Client: What surrounds the exposed helical phenylalanine on this target, a DUF2293 domain-containing protein?

The target sequence: MNRRDAVAAALAQLAPRLPDFETEAVIDRALASPGLRNARPDNAAWLALVAYARHVFTEYDTLLDEGYDRDSARHFVLDDLNAVLAEWGSRRRVSEEESAPEESAQEDEAP

The starting nanobody: QLQLQESGPGLVKPSETLSLTCTVSGGSVLSENNFWGWIRQPPGKGLEWIGHIFHDGRTFYNPSLENRVTISVDTSKNQFSLKLSSVTAADTAVYYCARWSRSRRGGRFSISTYRGQGTLVTVSS

Modelled complex:
């Protein structure tokens, strides 16, 4: 099984209701991101899913543009992010620890 | 038209409690589509979200500050407040009260920030 198929299989378990367009975008991010391309496929799928949701479905990038530091922007959008993940069927959530400074570095590798 | 006005001491001694009030006019602190809170900007740094309070009284605080921060609302005065205990020089910043409006469209969350003019609080002996 190639890496793309392994990431796709992991993503299907993590987010069964993720639409096809978003699925392809998350897989592409998991395969291309420098911090994710050598991670276990299930970890890469999760972190890419989270980064995609944060950048595309929350105001995270807008808050950064307004001058918020990265940690504040992450904490500020946490509930919105988890609501998006829940709609996609994920039972896993991003915790406040995963949003903490420096210890969420893999989440920071999204563009 | 919405206005947010910060008030409180501009100088606070180390180890004491920083206390600020925001007076809201042109809107209600009980509005369900808004939440109210505080941001600060230390010299040379980005905006740091301190915390906010929803219309139903739920509070959310930045984990880096949560043991020292209390945000409360006084609905009879249409005001909300910040208390930050045990301050040090690192708490020197411009403090802003803020209102956020959150909405959802097409699966995307949208939020806008309206903030006051800000007030400098210096922590110094």
């Amino acid at each position: 099984m190639n890496r793309r198929d392994a990431v796709a299989a992991a993503l299907a378990q993590l987010a069964p209701r993720l639409p096809d367009f978003e699925t392809e975008a998350v897989i592409d991010r998991a395969l291309a991101s420098p911090g994710l391309r050598n991670a276990r496929p299930d970890n890469a799928a999760w972190l890419a899913l989270v980064a995609y949701a944060r950048h595309v479905f929350t105001e995270y990038d807008t808050l950064l543009d307004e001058g918020y530091d990265r940690d504040s922007a992450r904490h500020f959008v946490l509930d919105d992010l988890n609501a998006v993940l829940a709609e996609w069927g994920s039972r896993r959530r991003v915790s406040e620890e995963e949003s903490a400074p420096e210890e969420s570095a893999q989440e920071d590798e999204a563009p | 038209q919405l206005q947010l006005q910060e008030s409180g001491p501009g100088l606070v001694k180390p180890s004491e409690t920083l206390s600020l009030t925001c007076t809201v006019s042109g809107g209600s602190v009980l509005s369900e589509n808004n939440f109210w809170g505080w941001i600060r900007q230390p010299p040379g740094k980005g905006l740091e979200w301190i915390g906010h309070i929803f219309h139903d009284g739920r509070t959310f605080y930045n984990p880096s500050l949560e043991n020292r921060v209390t945000i409360s609302v006084d609905t009879s005065k249409n005001q909300f407040s910040l208390k930050l205990s045990s301050v040090t020089a690192a708490d020197t910043a411009v403090y802003y009260c803020a209102r956020w409006s959150r909405s959802r469209r097409g699966g995307r969350f949208s939020i806008s920030t309206y903030r006051g003019q800000g007030t400098l609080v210096t922590v110094s002996s």

Consultant: That is Phe76, numbering sequentially along each chain, with no antibody scheme. The binder's Phe35, Trp49, His52, Trp100 and Ile111 gather around it. Nearby, the framework covers target Tyr68, while CDR3 arginines pair with target Glu59, Asp80 and Glu87. Structures and outcomes alike are computed, not measured: each binding change reflects how a structure prediction model scores that variant's interface.

Client: The first mutant combines Phe35Trp, Arg102Leu and Arg108Asp. What do those positions do?

Consultant: Binder Phe35 rests on target Phe76, and Arg102 pairs with target Asp80. Arg108 bridges to target Glu59 and hydrogen-bonds to the Val56 and Thr58 backbone. The mutant is far inferior by the score, with no reliable pose. Losing positive charge beside acidic residues is a plausible cause, though no substitution is isolated.

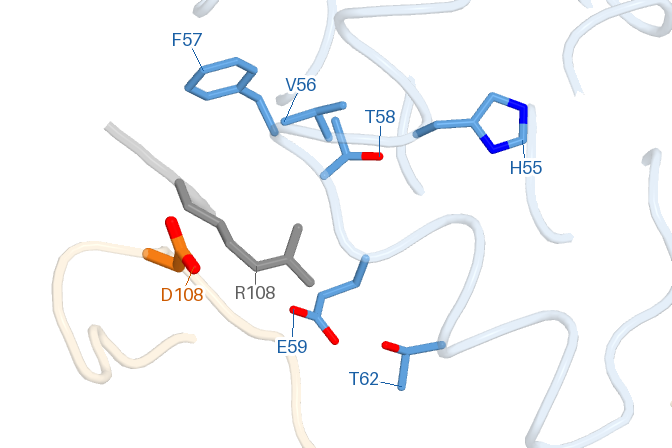
Arg108Asp laid onto the earlier pose, with the old side chain gray, the new one orange and target residues, including Phe57 and Glu59, blue. The close-ups each come from a single predicted structure, whose polar contacts are dashed; the description keeps to bonds found in a majority of the models.

Client: What about Trp100Arg? That tryptophan hydrogen-bonds to target Tyr68 and lies against Phe76.

Consultant: It is inferior to the start by the score. Arginine trades both contacts for a salt bridge to target Glu66, which probably cannot replace a broad ring between aromatic neighbours.

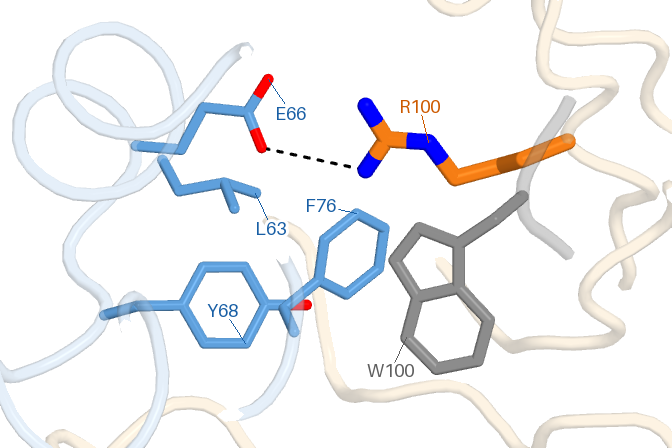
Trp100Arg among target Leu63, Glu66, Tyr68 and Phe76.

Client: And Phe35Tyr, Trp100Leu and Arg108Glu, replacing rings on target Phe76 and the partner of target Glu59?

Consultant: By the score, this is far inferior to the start, and the binder cannot be placed with confidence. Charge repulsion at Glu59 and poorer packing on Phe76 could both contribute.

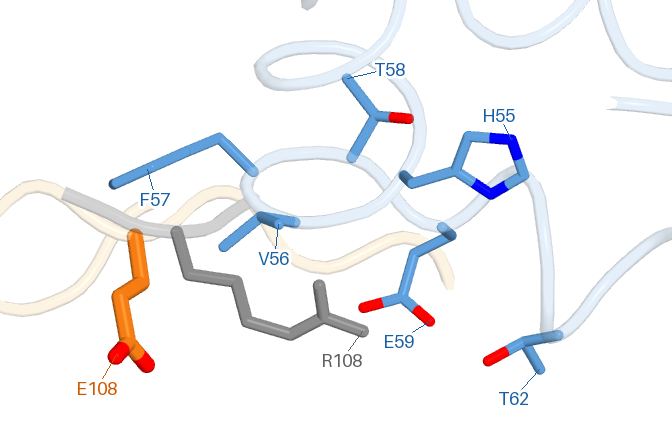
Arg108Glu beside target Val56, Phe57, Thr58 and Glu59.

Client: His52 in CDR2 also touches target Phe76. How does His52Tyr fare?

Consultant: It is far superior by the score and becomes the running best. Tyrosine keeps Phe76 and adds packing and a hydrogen bond to target His75, so its longer reach may explain the gain. Elsewhere, binder Thr113 gains a hydrogen bond to target Tyr68, while Ile39 and Trp49 leave that ring.

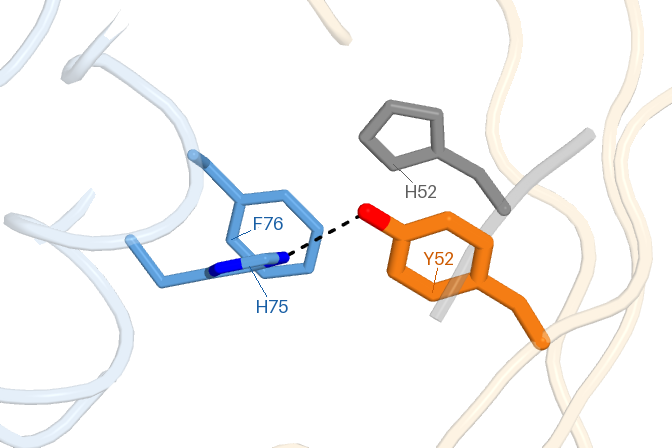
His52Tyr with target His75 and Phe76.

Client: With Tyr52 carried forward, what does Trp100His do to the contacts with target Tyr68 and Phe76?

Consultant: The result is far inferior by the score. Histidine still meets Phe76 but loses the Tyr68 hydrogen bond. The pose shifts, and binder Tyr52 loses its bond to target His75. The smaller ring seems unable to hold the same arrangement.

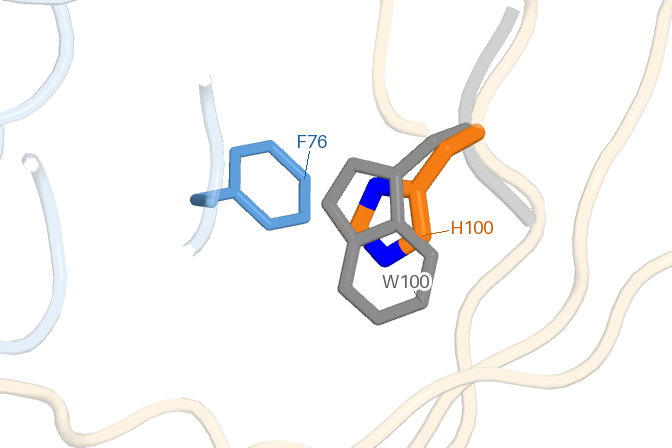
Trp100His near target Phe76, with the old binder laid onto the new pose.

Client: What about Arg102Lys?

Consultant: In the running best, Arg102 has no stable partner. The mutant is level by the score, so arginine stays. Lysine does form a salt bridge with target Asp80, but an exposed ion pair may gain little over contact with water.

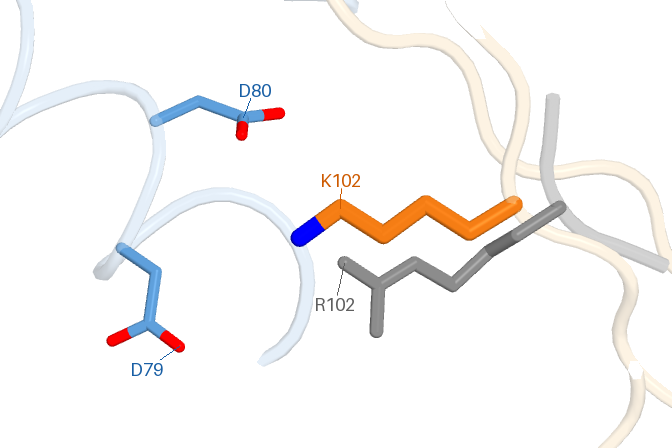
Arg102Lys beside target Asp79 and Asp80.

Client: Binder Ser110 only grazes target Glu59. Does Ser110Asn matter?

Consultant: The score is essentially unchanged, and the substitution is not kept. Asparagine grazes Glu59 too, suggesting a position at the interface's edge.

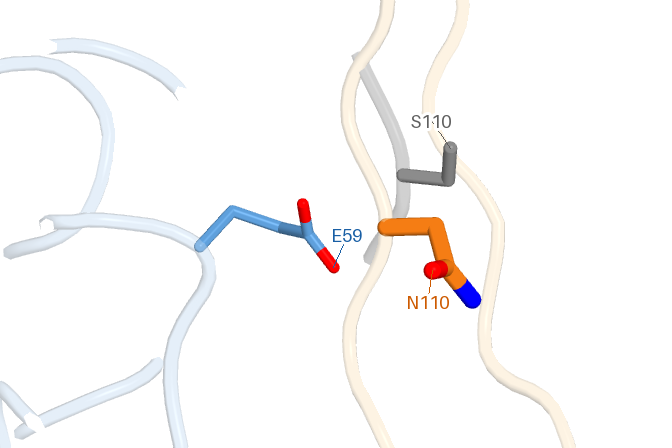
Ser110Asn near target Glu59.

Client: And Tyr52Leu, where the tyrosine bonds to target His75 and leans on both it and Phe76?

Consultant: Leucine is far inferior by the score, and no dependable pose emerges. It offers neither a flat ring nor a hydrogen-bonding group, so hydrophobicity alone appears insufficient here.

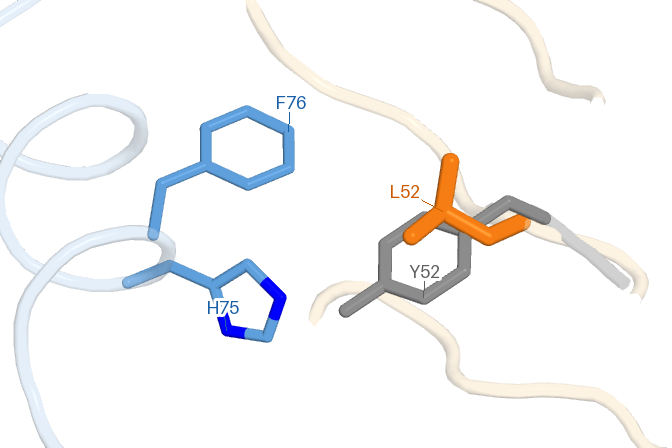
Tyr52Leu laid onto the earlier pose, beside target His75 and Phe76.

Client: Binder Phe109 now lies against target Asp80 and makes a backbone hydrogen bond to it. What happens with Phe109Leu?

Consultant: It roughly ties by the score, and phenylalanine stays. Leucine only brushes Asp80, and binder Phe35 leaves target Phe76. The contacts don't explain why that costs so little.

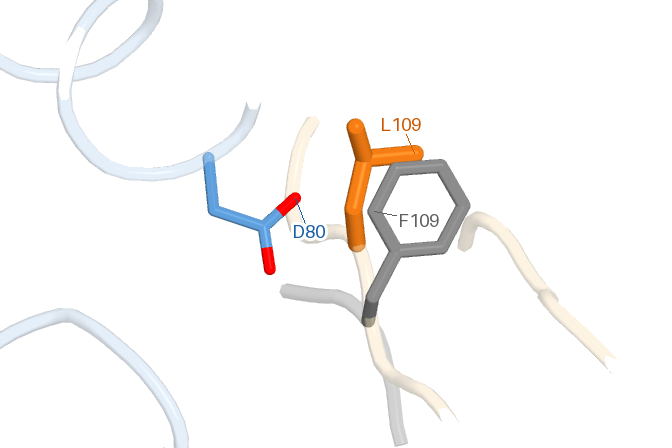
Phe109Leu next to target Asp80.

Client: What if Trp100Asn replaces the ring that meets target Tyr68 and Phe76?

Consultant: That mutant is far inferior by the score, with its placement uncertain. Asparagine can donate a hydrogen bond but has little packing surface. Together with arginine and histidine, it suggests that this position needs tryptophan's size and shape.

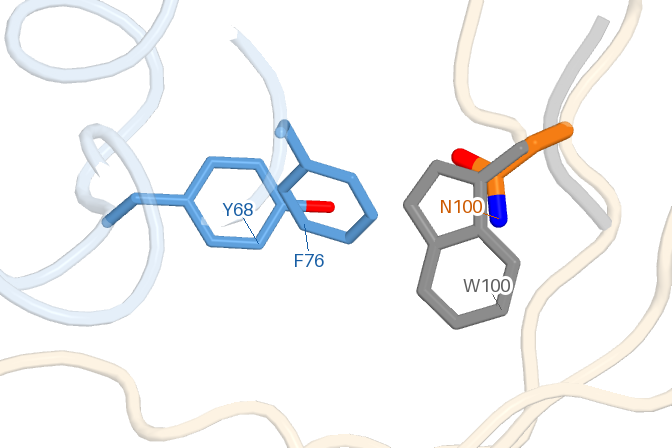
Trp100Asn laid onto the earlier pose, with target Tyr68 and Phe76.

Client: How about Tyr52His, Arg102Lys and Ser110Thr together?

Consultant: Beforehand, Tyr52 engages target His75 and Phe76, Arg102 lacks a lasting partner, and Ser110 skims target Glu59. The combination is superior by the score and becomes the running best. Lys102 bridges to target Asp80, Thr110 stays marginal, and His52 has no consistent contact. Binder Ile39 and Trp49 return to target Tyr68, although Trp100 loses its bond there. Since lysine alone is neutral and tyrosine earlier beats histidine, the effects seem to depend on one another.

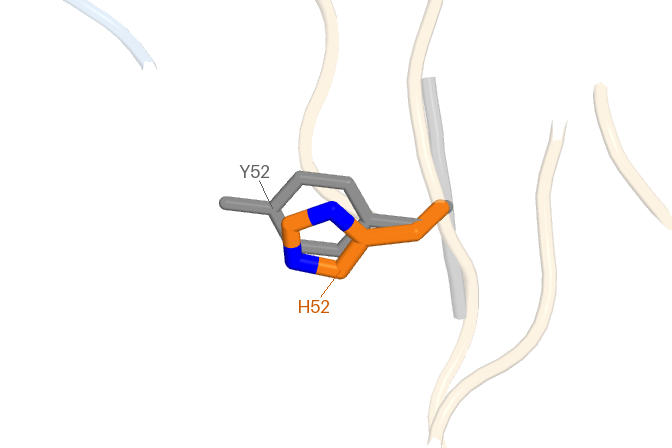
Tyr52His with the old binder laid onto the new pose and no target residue near enough to draw.

Client: From there, what does Phe60Ser do? That CDR2 ring hardly reaches target Asp79.

Consultant: Superior by the score, it becomes the running best. Serine makes no persistent contact, but binder His52 regains target Phe76, Trp100 regains its bond to target Tyr68, and Lys102 adds a bridge to target Glu59 as Arg108 loses its own. Removing a bulky, little-used ring may let the neighbouring loops settle differently.

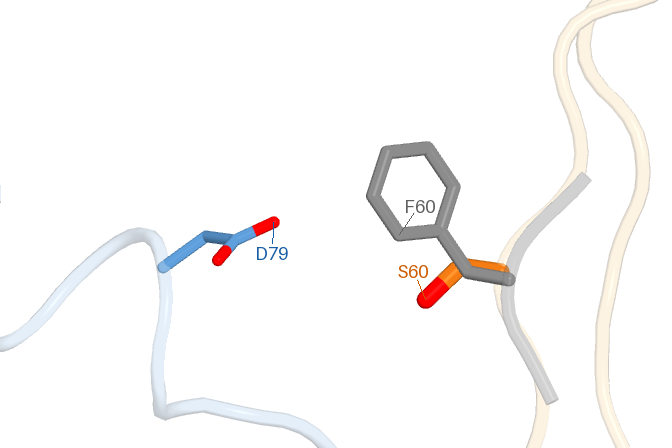
Phe60Ser near target Asp79.

Client: What about Arg108Glu, Phe109His and Thr113Asn?

Consultant: Arg108 holds target Val56 and Phe57. Phe109 pairs backbone to backbone with Phe57 and contacts target Glu59, Asp80 and Val84, while Thr113 bonds to target Glu66. By the score, the mutant is far inferior. Asn113 bonds to target Glu66 and Tyr68, but Glu108 has no stable contact, His109 merely brushes Glu59, and binder Arg104 loses target Glu87. An acid facing this acidic patch is a likely contributor, though it is not tested alone.

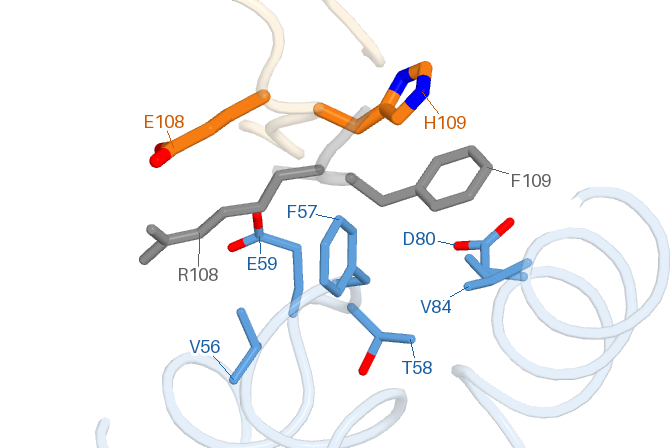
Phe109His and Arg108Glu with target Val56, Phe57, Glu59, Asp80 and Val84.

Client: Binder Gly106 just skims target Phe57. How does Gly106Ile compare?

Consultant: It proves far inferior by the score. Isoleucine gets no better hold on Phe57, binder His52 leaves target Phe76, and the contacts around target Glu59 rearrange. A branched side chain may restrict a turn that relies on glycine's flexibility.

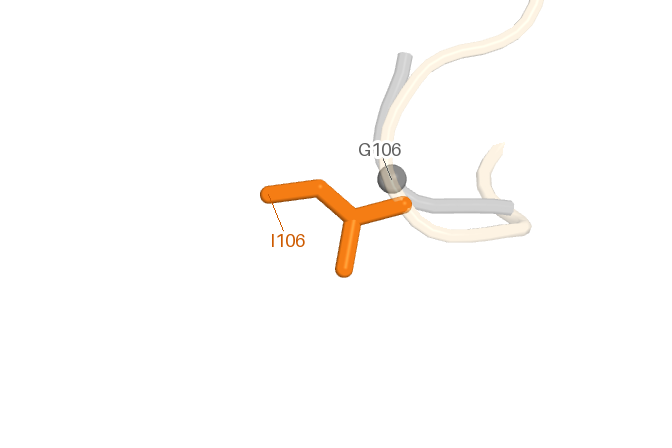
Gly106Ile, with no target residue close enough to draw.

Client: And Lys102Arg, Phe109Arg and Thr113Ser? Lys102 bridges target Glu59 and Asp80, Phe109 lies against those and Val84, and Thr113 bonds to target Glu66.

Consultant: Together they are far inferior by the score. Arg102 bridges only Asp80, Arg109 swaps its packing for a bridge to target Glu87, and Ser113 scarcely reaches Glu66. Extra positive charge apparently does not make up for lost fit, but the blame cannot be assigned to one position.

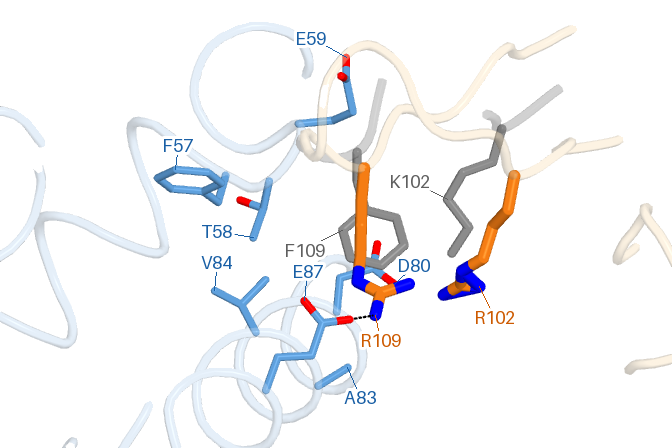
Phe109Arg and Lys102Arg among target Phe57, Glu59, Asp80, Val84 and Glu87.

Client: What of Gly107Leu, at another glycine lightly touching target Phe57?

Consultant: This one is inferior by the score. Leucine nestles against target Phe57, Glu87 and Trp88, but binder Arg104 loses its bridge to Glu87, and Lys102 its bridge to target Glu59. The added bulk may disturb the loop's charge pairing.

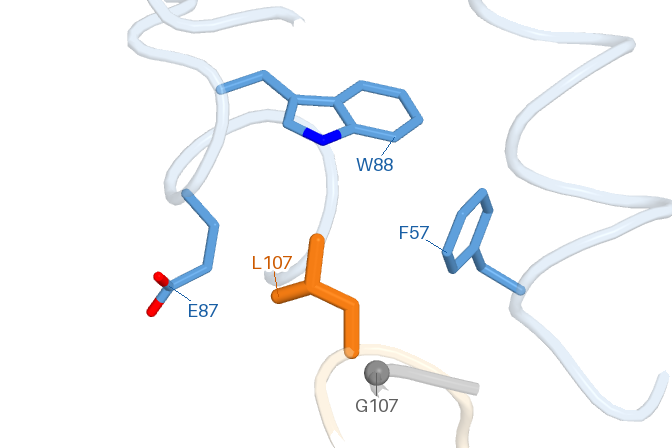
Gly107Leu with target Phe57, Glu87 and Trp88.

Client: Binder Ile111 sits against target Glu59, Thr62 and Phe76. What does Ile111Leu change?

Consultant: The two are comparable by the score, so isoleucine stays. Leucine keeps Glu59 and Phe76 and exchanges Thr62 for target Leu63, while binder Lys102 loses its Glu59 bridge. Either aliphatic shape seems to fill the space.

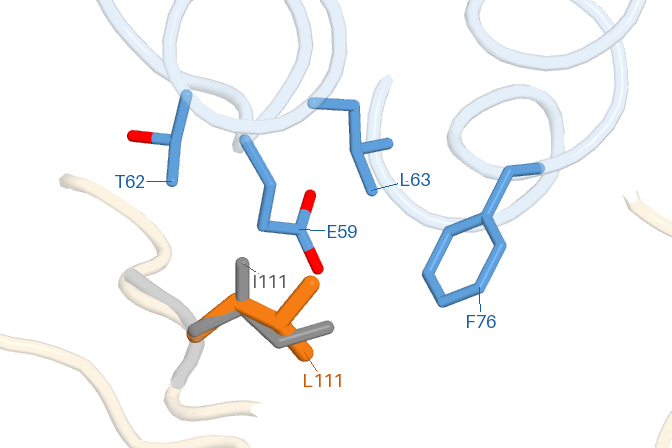
Ile111Leu among target Glu59, Thr62, Leu63 and Phe76.

Client: How do His52Tyr, Arg104Asn and Gly107Ala fare? His52 touches target Phe76, Arg104 pairs with target Glu87, and Gly107 grazes target Phe57.

Consultant: The mutant is far inferior to the running best by the score. Tyr52 again bonds to target His75, but neither Asn104 nor Ala107 holds the target, and binder Phe35 leaves Phe76. The lost salt bridge, a stiffer loop or a poorer fit of tyrosine in this background could each be responsible.

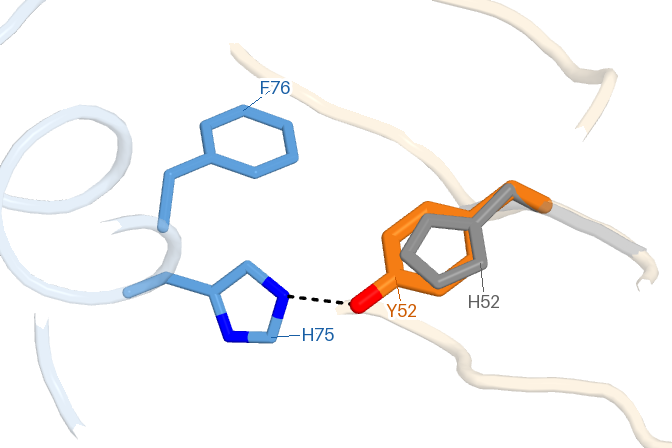
His52Tyr beside target His75 and Phe76, with the old binder laid onto the new pose.

Client: Which design is best overall?

Consultant: The one carrying Phe60Ser, Arg102Lys and Ser110Thr. It is far superior to the start by the score, and its predicted interface is confident.

Its sequence: QLQLQESGPGLVKPSETLSLTCTVSGGSVLSENNFWGWIRQPPGKGLEWIGHIFHDGRTSYNPSLENRVTISVDTSKNQFSLKLSSVTAADTAVYYCARWSKSRRGGRFTISTYRGQGTLVTVSS

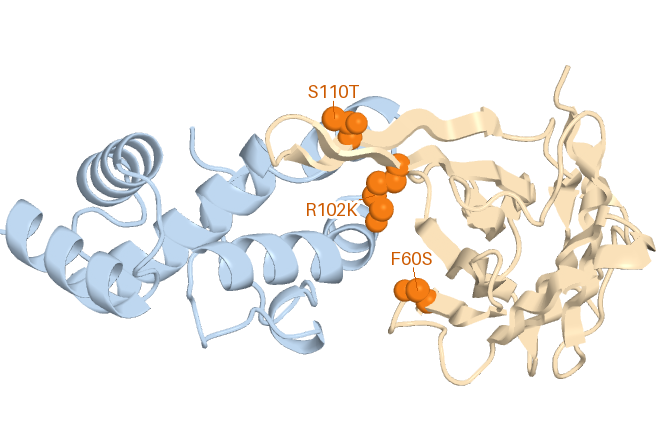
The whole final complex, with the target pale blue, the binder pale orange and the side chains that differ from the start as orange spheres.

Client: So what does this target want from a binder?

Consultant: The predictions favor an aromatic and aliphatic cover over target Phe76 and Tyr68. Binder Trp100 has the clearest support, since every replacement fares worse. Position 52 suits histidine or tyrosine, depending on the background, and position 111 takes isoleucine or leucine. Phe35, Ile39, Leu47 and Trp49 complete the modelled cover, though none is varied alone.

Along the target's acidic stretch, they favor well-placed positive side chains: Lys102 between target Glu59 and Asp80, Arg104 at target Glu87, and Arg108 by the target's Val56 backbone. That evidence comes mostly from combined substitutions. Binder position 109 suits phenylalanine or, in one background, leucine. Thr113 supplies a hydrogen bond to target Glu66, and serine beats phenylalanine at binder position 60.

The predictions argue against leucine at 52, bulk in place of Gly106 or Gly107 and, less certainly, an acid at 108 or a polar side chain at 109.